Side-chain recognition between a minibinder and a cotton UVR domain protein

The target is a UVR domain-containing protein from cotton (Gossypium). Its sequence, possibly a single domain, is: MFGSGRDHGIFEIKKNEWKDNLLSLSDLLDNRKERILNTIRNSEELRGGAIERLEKARARLRKVEIEADQF

The binder is a 78-residue minibinder with two helices, starting as: SSSRERRRAERDLRDTERQIESIERFLTKLRRIRRALREAGQDSEEVEEIIEEAEEMLSEAKRAESNLEEALEILDEE

Predicted structure:
Amino acid sequence: MFGSGRDHGIFEIKKNEWKDNLLSLSDLLDNRKERILNTIRNSEELRGGAIERLEKARARLRKVEIEADQF
Amino acid sequence: SSSRERRRAERDLRDTERQIESIERFLTKLRRIRRALREAGQDSEEVEEIIEEAEEMLSEAKRAESNLEEALEILDEE
């Protein structure tokens, strides 16, 4: 396909550079979205572990309360 | 695809917000117990350790909430 502008190397180089910049920006946006989605998965895993931690903390408090009630 | 991931993140955000509320209620109870002990001239290392752990859990949950909100903002822009 003939490029716009007649066979000027500078113009053709700028057009290719623009395409490379668009692909690089698209890759950067995809990488950011992938990192955010990975953060969501990590947050889900951390939340699952945090549920167990909270239940253990509640059990520790119940022991303290029971011991205090017994004197 | 993106729509399914958005709905997953939305559900997770609501679950995380409920978890934050649960931790906050637990902390409120712990702090009331600590205050009562201090007013009686007592101190409990066990209660302090439980408070510190609950505060860490809360901080982690709030960071997860913020990350989920940011992710949803980006996903909704598409």
């Amino acid at each position: 396909m003939f490029g716009s502008g007649r066979d000027h190397g500078i113009f053709e180089i700028k057009k290719n550079e623009w395409k490379d910049n668009l692909l690089s920006l698209s890759d950067l946006l995809d990488n950011r979205k992938e990192r955010i989605l990975n953060t969501i998965r990590n947050s889900e895993e951390l939340r699952g572990g945090a549920i167990e931690r909270l239940e253990k903390a509640r059990a520790r408090l119940r022991k303290v309360e029971i011991e205090a009630d017994q004197f | 695809s993106s729509s399914r991931e958005r709905r997953r993140a939305e559900r997770d955000l609501r679950d995380t917000e409920r978890q934050i509320e649960s931790i906050e209620r637990f902390l409120t109870k712990l702090r009331r117990i600590r205050r009562a002990l201090r007013e009686a001239g007592q101190d409990s290392e066990e209660v302090e350790e439980i408070i510190e752990e609950a505060e860490e859990m809360l901080s982690e949950a709030k960071r997860a909430e913020s990350n989920l909100e940011e992710a949803l903002e980006i996903l909704d822009e598409e």

The site is an extended helical surface where the target's nonpolar Ile36, Ile40, Leu54 and Leu61 lie among charged residues, including Arg32, Arg47, Arg53 and Arg60. All structures and binding outcomes here come from computation, and none is measured. Each variant is made from, and compared with, the incumbent, the best design so far.

Changing the binder's Phe26 to Ile gives a variant that underperforms in silico. From the first helix, Phe26 rests against target Leu54, Ala57, Arg58 and Leu61. The variant cannot be placed reliably on the target, perhaps because a smaller, branched side chain cannot span this patch.

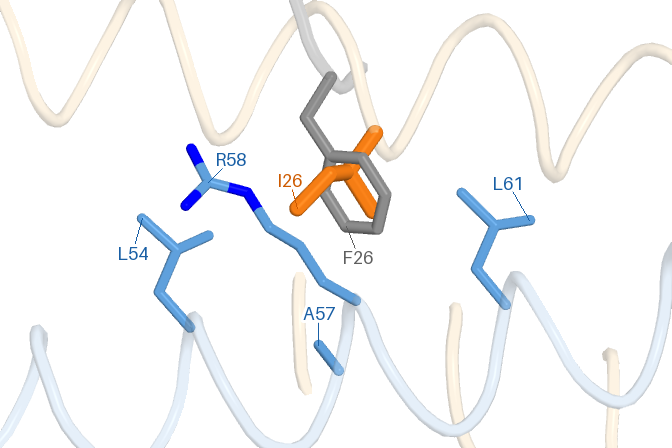
Phe26 to Ile, with the old side chain gray, the new one orange, and target Leu54, Ala57, Arg58 and Leu61 blue. These views use one predicted model apiece and draw its polar contacts as dashes; the text goes by what most predictions agree on, which may be fewer bonds.

Ile33 to Val with Ile74 to Asp outperforms the starting design by a wide margin in silico and becomes the incumbent. Position 33 keeps its contact with target Leu61. On the second helix, position 74 trades packing against target Arg32 and Ile36 for a backbone hydrogen bond with Arg32, while binder Asp12 gains a hydrogen bond to target Ser43. An acid may suit the basic surroundings of Arg32, but neither substitution is tested alone.

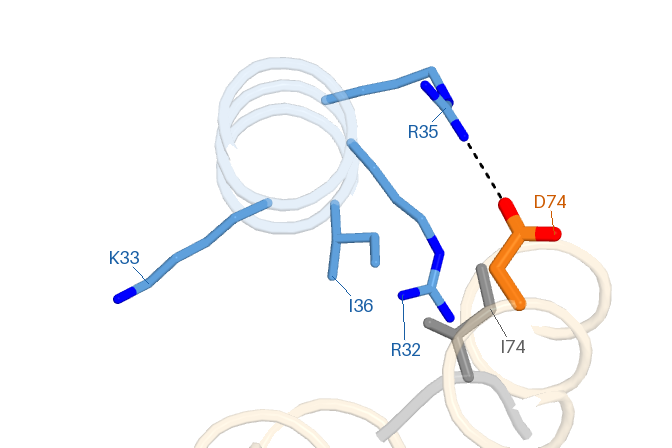
Ile74 to Asp beside target Arg32, Lys33, Arg35 and Ile36.

With Ile23 to Gly, the binder underperforms severely in silico. Ile23 only grazes target Leu54, so lost contact hardly explains why no dependable complex emerges. Glycine may instead destabilize the first helix.

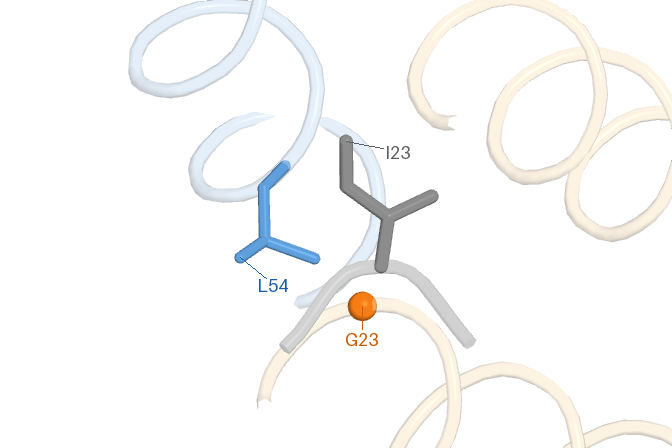
Ile23 to Gly near target Leu54.

Asp12 to Leu, paired with Gln42 to Pro in the loop, underperforms in silico. Leucine meets target Ile40 and Glu44 and removes an acid from beside the latter, but forfeits the Ser43 hydrogen bond and a salt bridge to Arg47. Proline loses a faint contact with target Phe71, and binder Gln19 and Ser22 lose hydrogen bonds. The polar losses may outweigh the added packing.

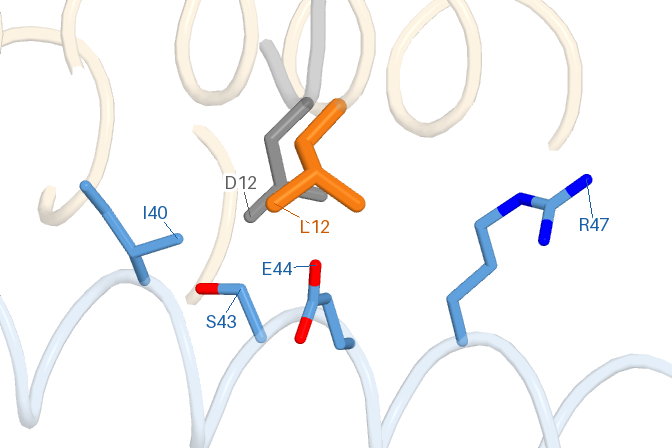
Asp12 to Leu among target Ile40, Ser43, Glu44 and Arg47.

A variant combining Ala9 to Asp, Phe26 to Tyr, Glu46 to Asp and Glu78 to Asp greatly underperforms in silico. Its position on the target is uncertain. Possible causes include a charge where Ala9 met target Ile40, a hydroxyl in the patch Phe26 covered, and a shorter reach toward target Arg60. Glu78 had no consistent partner.

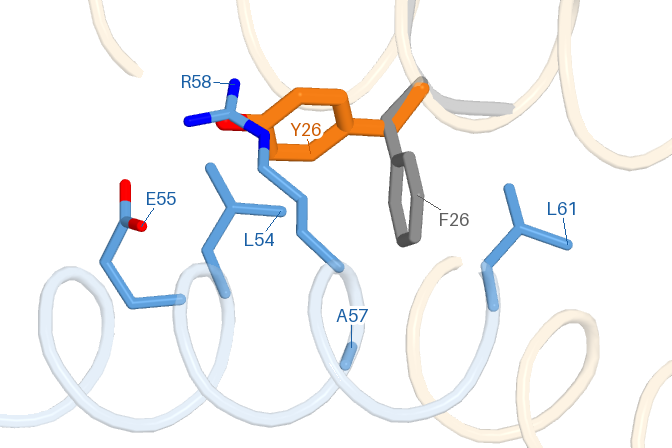
Phe26 to Tyr, overlaid on the incumbent's pose, with target Leu54, Ala57, Arg58 and Leu61.

Together, Glu5 to Asp, Lys29 to Val, Leu37 to Glu and Leu68 to Tyr underperform heavily in silico. In the incumbent, Glu5 touches target Leu37, Lys29 pairs with target Glu65, the binder's own Leu37 skims target Val64, and Leu68 lies against target Ile40 and Ser43. The variant yields no trustworthy arrangement, so crowding by tyrosine and a lost salt bridge remain conjectures.

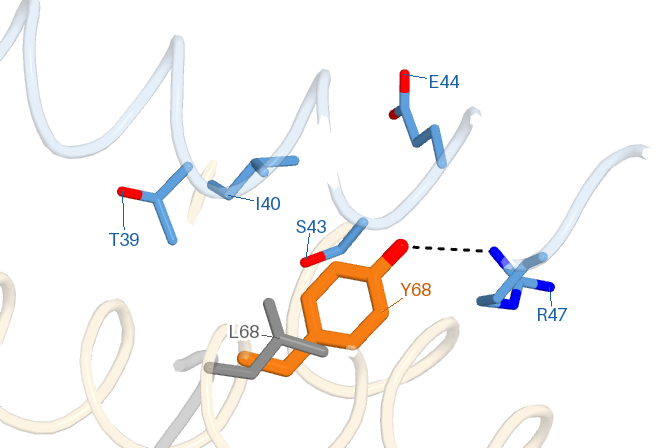
Leu68 to Tyr near target Thr39, Ile40 and Ser43.

Glu60 to Leu underperforms the incumbent in silico. This second-helix glutamate lies along target Leu46 and forms a salt bridge with Arg53, whereas leucine scarcely reaches either. Several hydrogen bonds elsewhere also disappear. Charge pairing appears more useful here than added hydrophobicity.

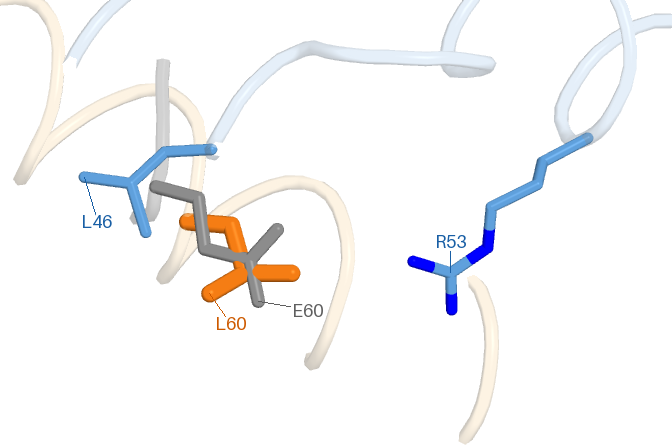
Glu60 to Leu beside target Leu46 and Arg53.

The combination of Glu5 to Met, Ile50 to Glu, Glu56 to Asp and Leu68 to Met underperforms by a large margin in silico. No reliable complex shows the new contacts. Placing a charge where Ile50 nestles against target Arg60 and Leu61 is a plausible cost, as is shortening the acid paired with target Arg53. The methionines' effects near target Leu37 and Ile40 cannot be separated out.

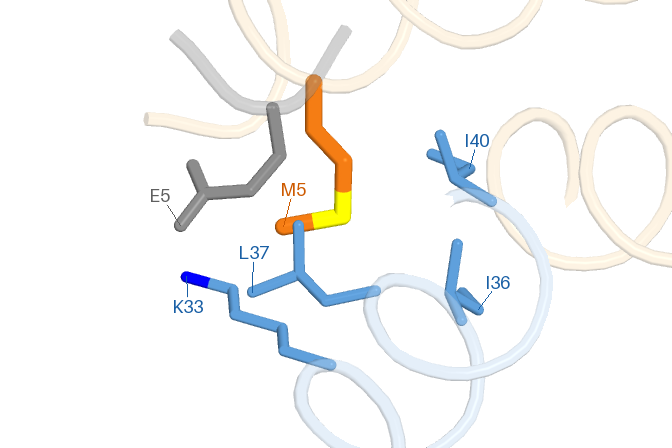
Glu5 to Met near target Lys33, Ile36, Leu37 and Ile40.

Glu5 to Leu outperforms the incumbent in silico and is carried forward. Near the start of the first helix, glutamate touched only target Leu37, while leucine also reaches Ile36 and Ile40. Better coverage of this nonpolar cluster probably explains the gain.

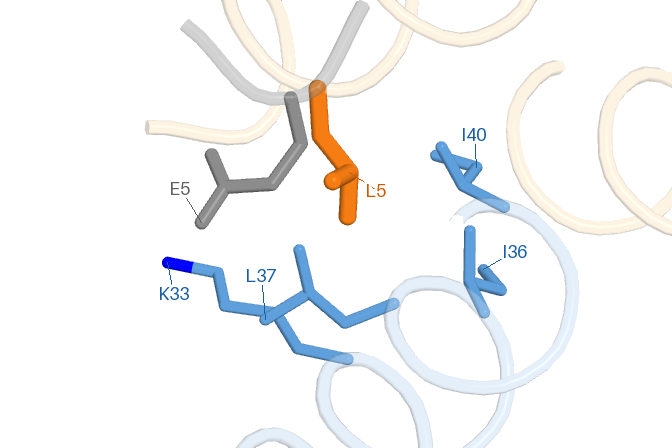
Glu5 to Leu near target Lys33, Ile36, Leu37 and Ile40.

Changing Met57 to Gln makes the binder underperform in silico. Methionine in the second helix leans on target Arg53 and Leu54. Glutamine contacts Ala50 instead, and binder Glu53 and Glu56 lose their salt bridges to target Arg53. A nonpolar residue here may help hold that arginine in place.

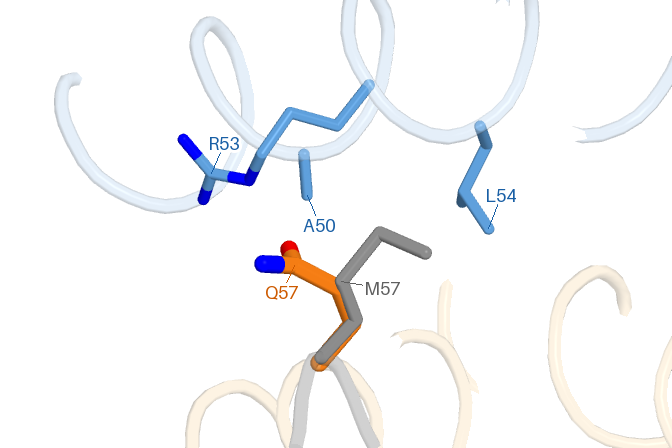
Met57 to Gln with target Ala50, Arg53 and Leu54.

Glu46 to Ser with Asn67 to Arg roughly matches the incumbent in silico and is not kept. Serine gives up a salt bridge to target Arg60 and most contact with Val64, while position 67 still only brushes target Thr39. That bridge seems dispensable in this setting.

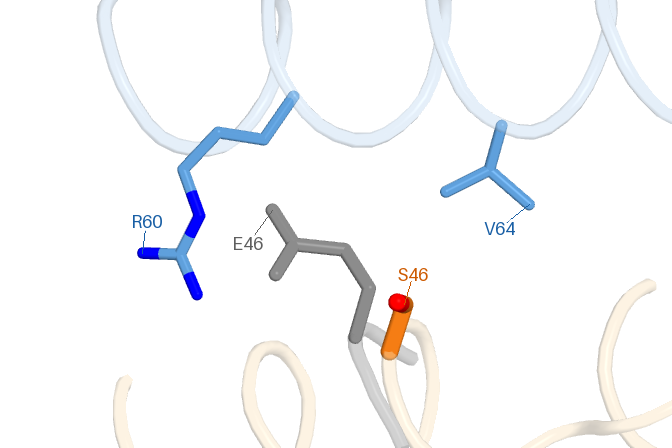
Glu46 to Ser beside target Arg60 and Val64.

Val47 to Met performs about level in silico, so the incumbent stays. Methionine keeps the contact with target Val64 and extends to Leu61, but binder Ile50 loses its own contact with that leucine. The two effects may cancel.

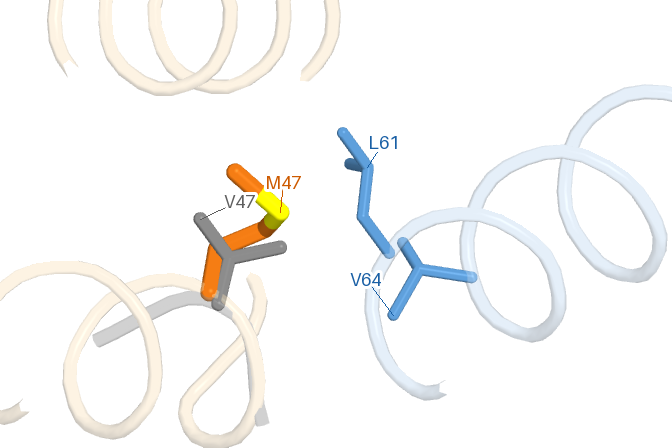
Val47 to Met beside target Leu61 and Val64.

A variant carrying Asp12 to Leu, Asp15 to Gln, Lys29 to Arg and Asp74 to Thr roughly ties in silico and is set aside. Leu12 packs around target Ile40, Thr74 meets target Arg32 and Ile36, and Arg29 preserves lysine's contacts. Possibly offsetting the new packing, positions 12 and 15 lose their salt bridges to target Arg47, and binder Leu5 slips off target Ile36 and Ile40.

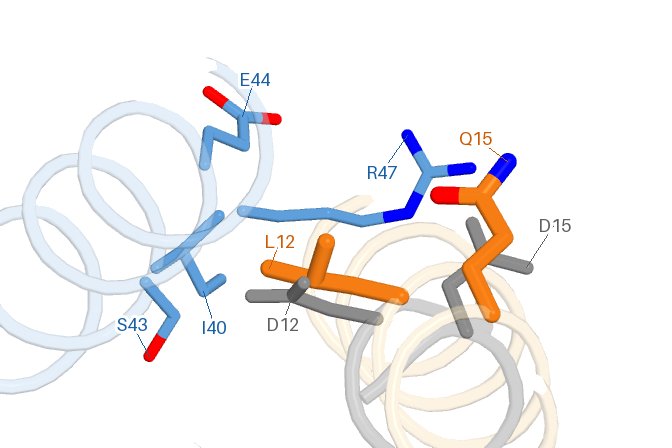
Asp12 to Leu and Asp15 to Gln with target Ile40, Ser43, Glu44 and Arg47.

Leu37 to Glu, Glu60 to Arg, Leu68 to Met and Leu75 to Tyr jointly underperform in silico. Glu37 remains peripheral, Met68 retains contact with target Ile40, and Tyr75 adds contacts with target Arg32. Binder Arg60, however, puts a positive charge beside target Arg53 in place of a salt bridge, a likely though unproven penalty.

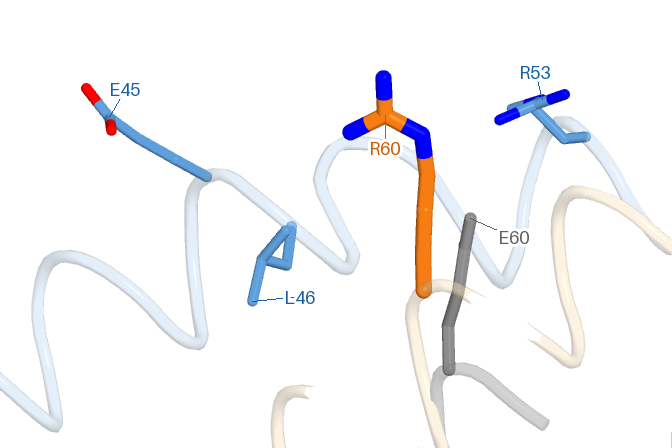
Glu60 to Arg near target Glu45, Leu46 and Arg53.

Gln42 to Met leaves performance essentially unchanged in silico and is not retained. This loop position, lacking a steady partner in the incumbent, now touches target Ala68. Packing at this edge of the site apparently adds little.

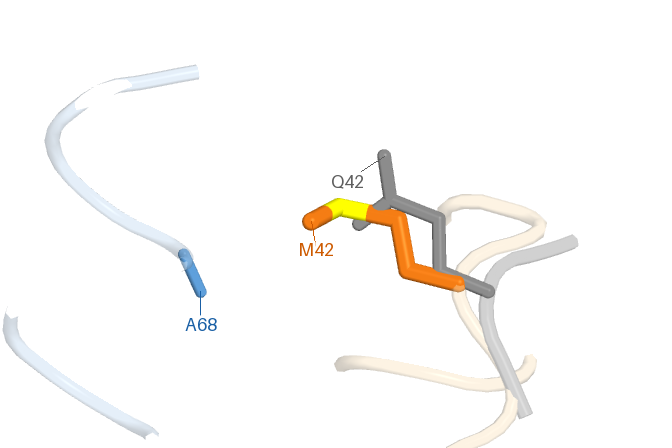
Gln42 to Met beside target Ala68.

With Asp12 to Leu and Lys29 to Glu, the design underperforms in silico. Leucine again exchanges polar bonds to target Ser43 and Arg47 for packing. Glu29 finds a salt bridge with target Arg58 but faces the like charge of Glu65, lysine's former partner. Either substitution could be responsible.

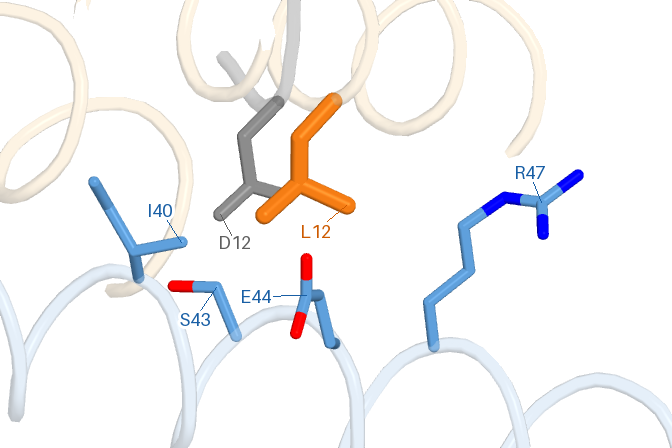
Asp12 to Leu with target Ile40, Ser43, Glu44 and Arg47.

The variant with Asp15 to Gln, Met57 to Ile, Ala64 to Asn and Glu78 to Met outperforms the incumbent in silico and replaces it. Gln15 swaps a salt bridge for a hydrogen bond to target Arg47. Ile57 adds target Ala50 to methionine's contacts, and Asn64 hydrogen-bonds to target Ser43, which alanine hardly reached. Met78 still touches target Arg32, whose salt bridge passes to binder Asp74. Some contacts lapse, including that of Phe26 with target Leu54, and no single substitution can be credited.

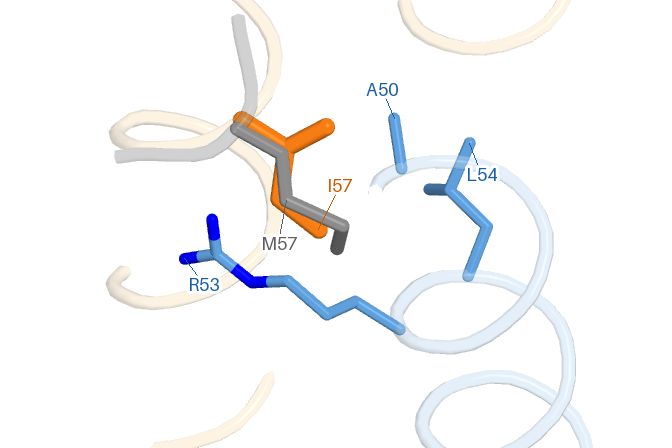
Met57 to Ile with target Ala50, Arg53 and Leu54.

This design is the best overall, has a confidently predicted interface, and far outperforms the start in silico. It carries Leu5, Gln15, Val33, Ile57, Asn64, Asp74 and Met78, and reads: SSSRLRRRAERDLRQTERQIESIERFLTKLRRVRRALREAGQDSEEVEEIIEEAEEILSEAKRNESNLEEALEDLDEM

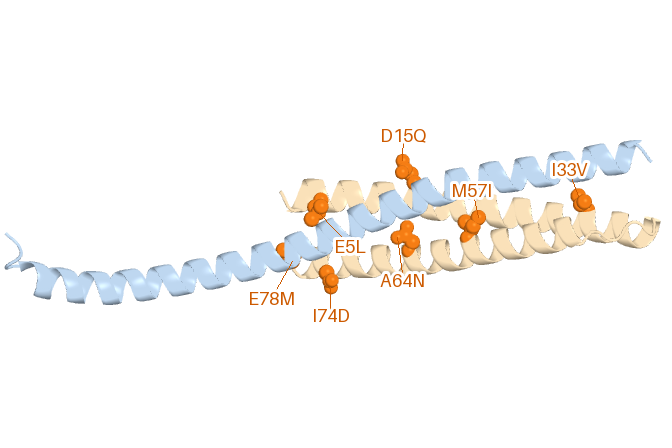
The final complex, with the target pale blue, the binder pale orange and side chains that differ from the start as orange spheres.

The predictions favor a binder that covers the target's nonpolar patches. Leucine at position 5 joins Ala9 and Leu68 around target Ile40. Phe26 and Ile50 cover target Ala57 and Leu61, and a nonpolar residue at position 57 lies against target Arg53 and Leu54. The evidence is most direct for positions 5, 26 and 57, each changed alone.

Around that packing, the predictions favor polar partners: Asp12 for target Ser43 and Arg47, Lys or Arg at position 29 for target Glu65, and acids, notably Glu60, for target Arg53. The binder's Gln15, Asn64 and Asp74 fit this pattern, though their gains come only alongside other substitutions. The changes to avoid are glycine at binder position 23, isoleucine at 26, glutamine at 57 and loss of the acid at 60, and probably also acids at 9 or 50, where they would face nonpolar parts of the target.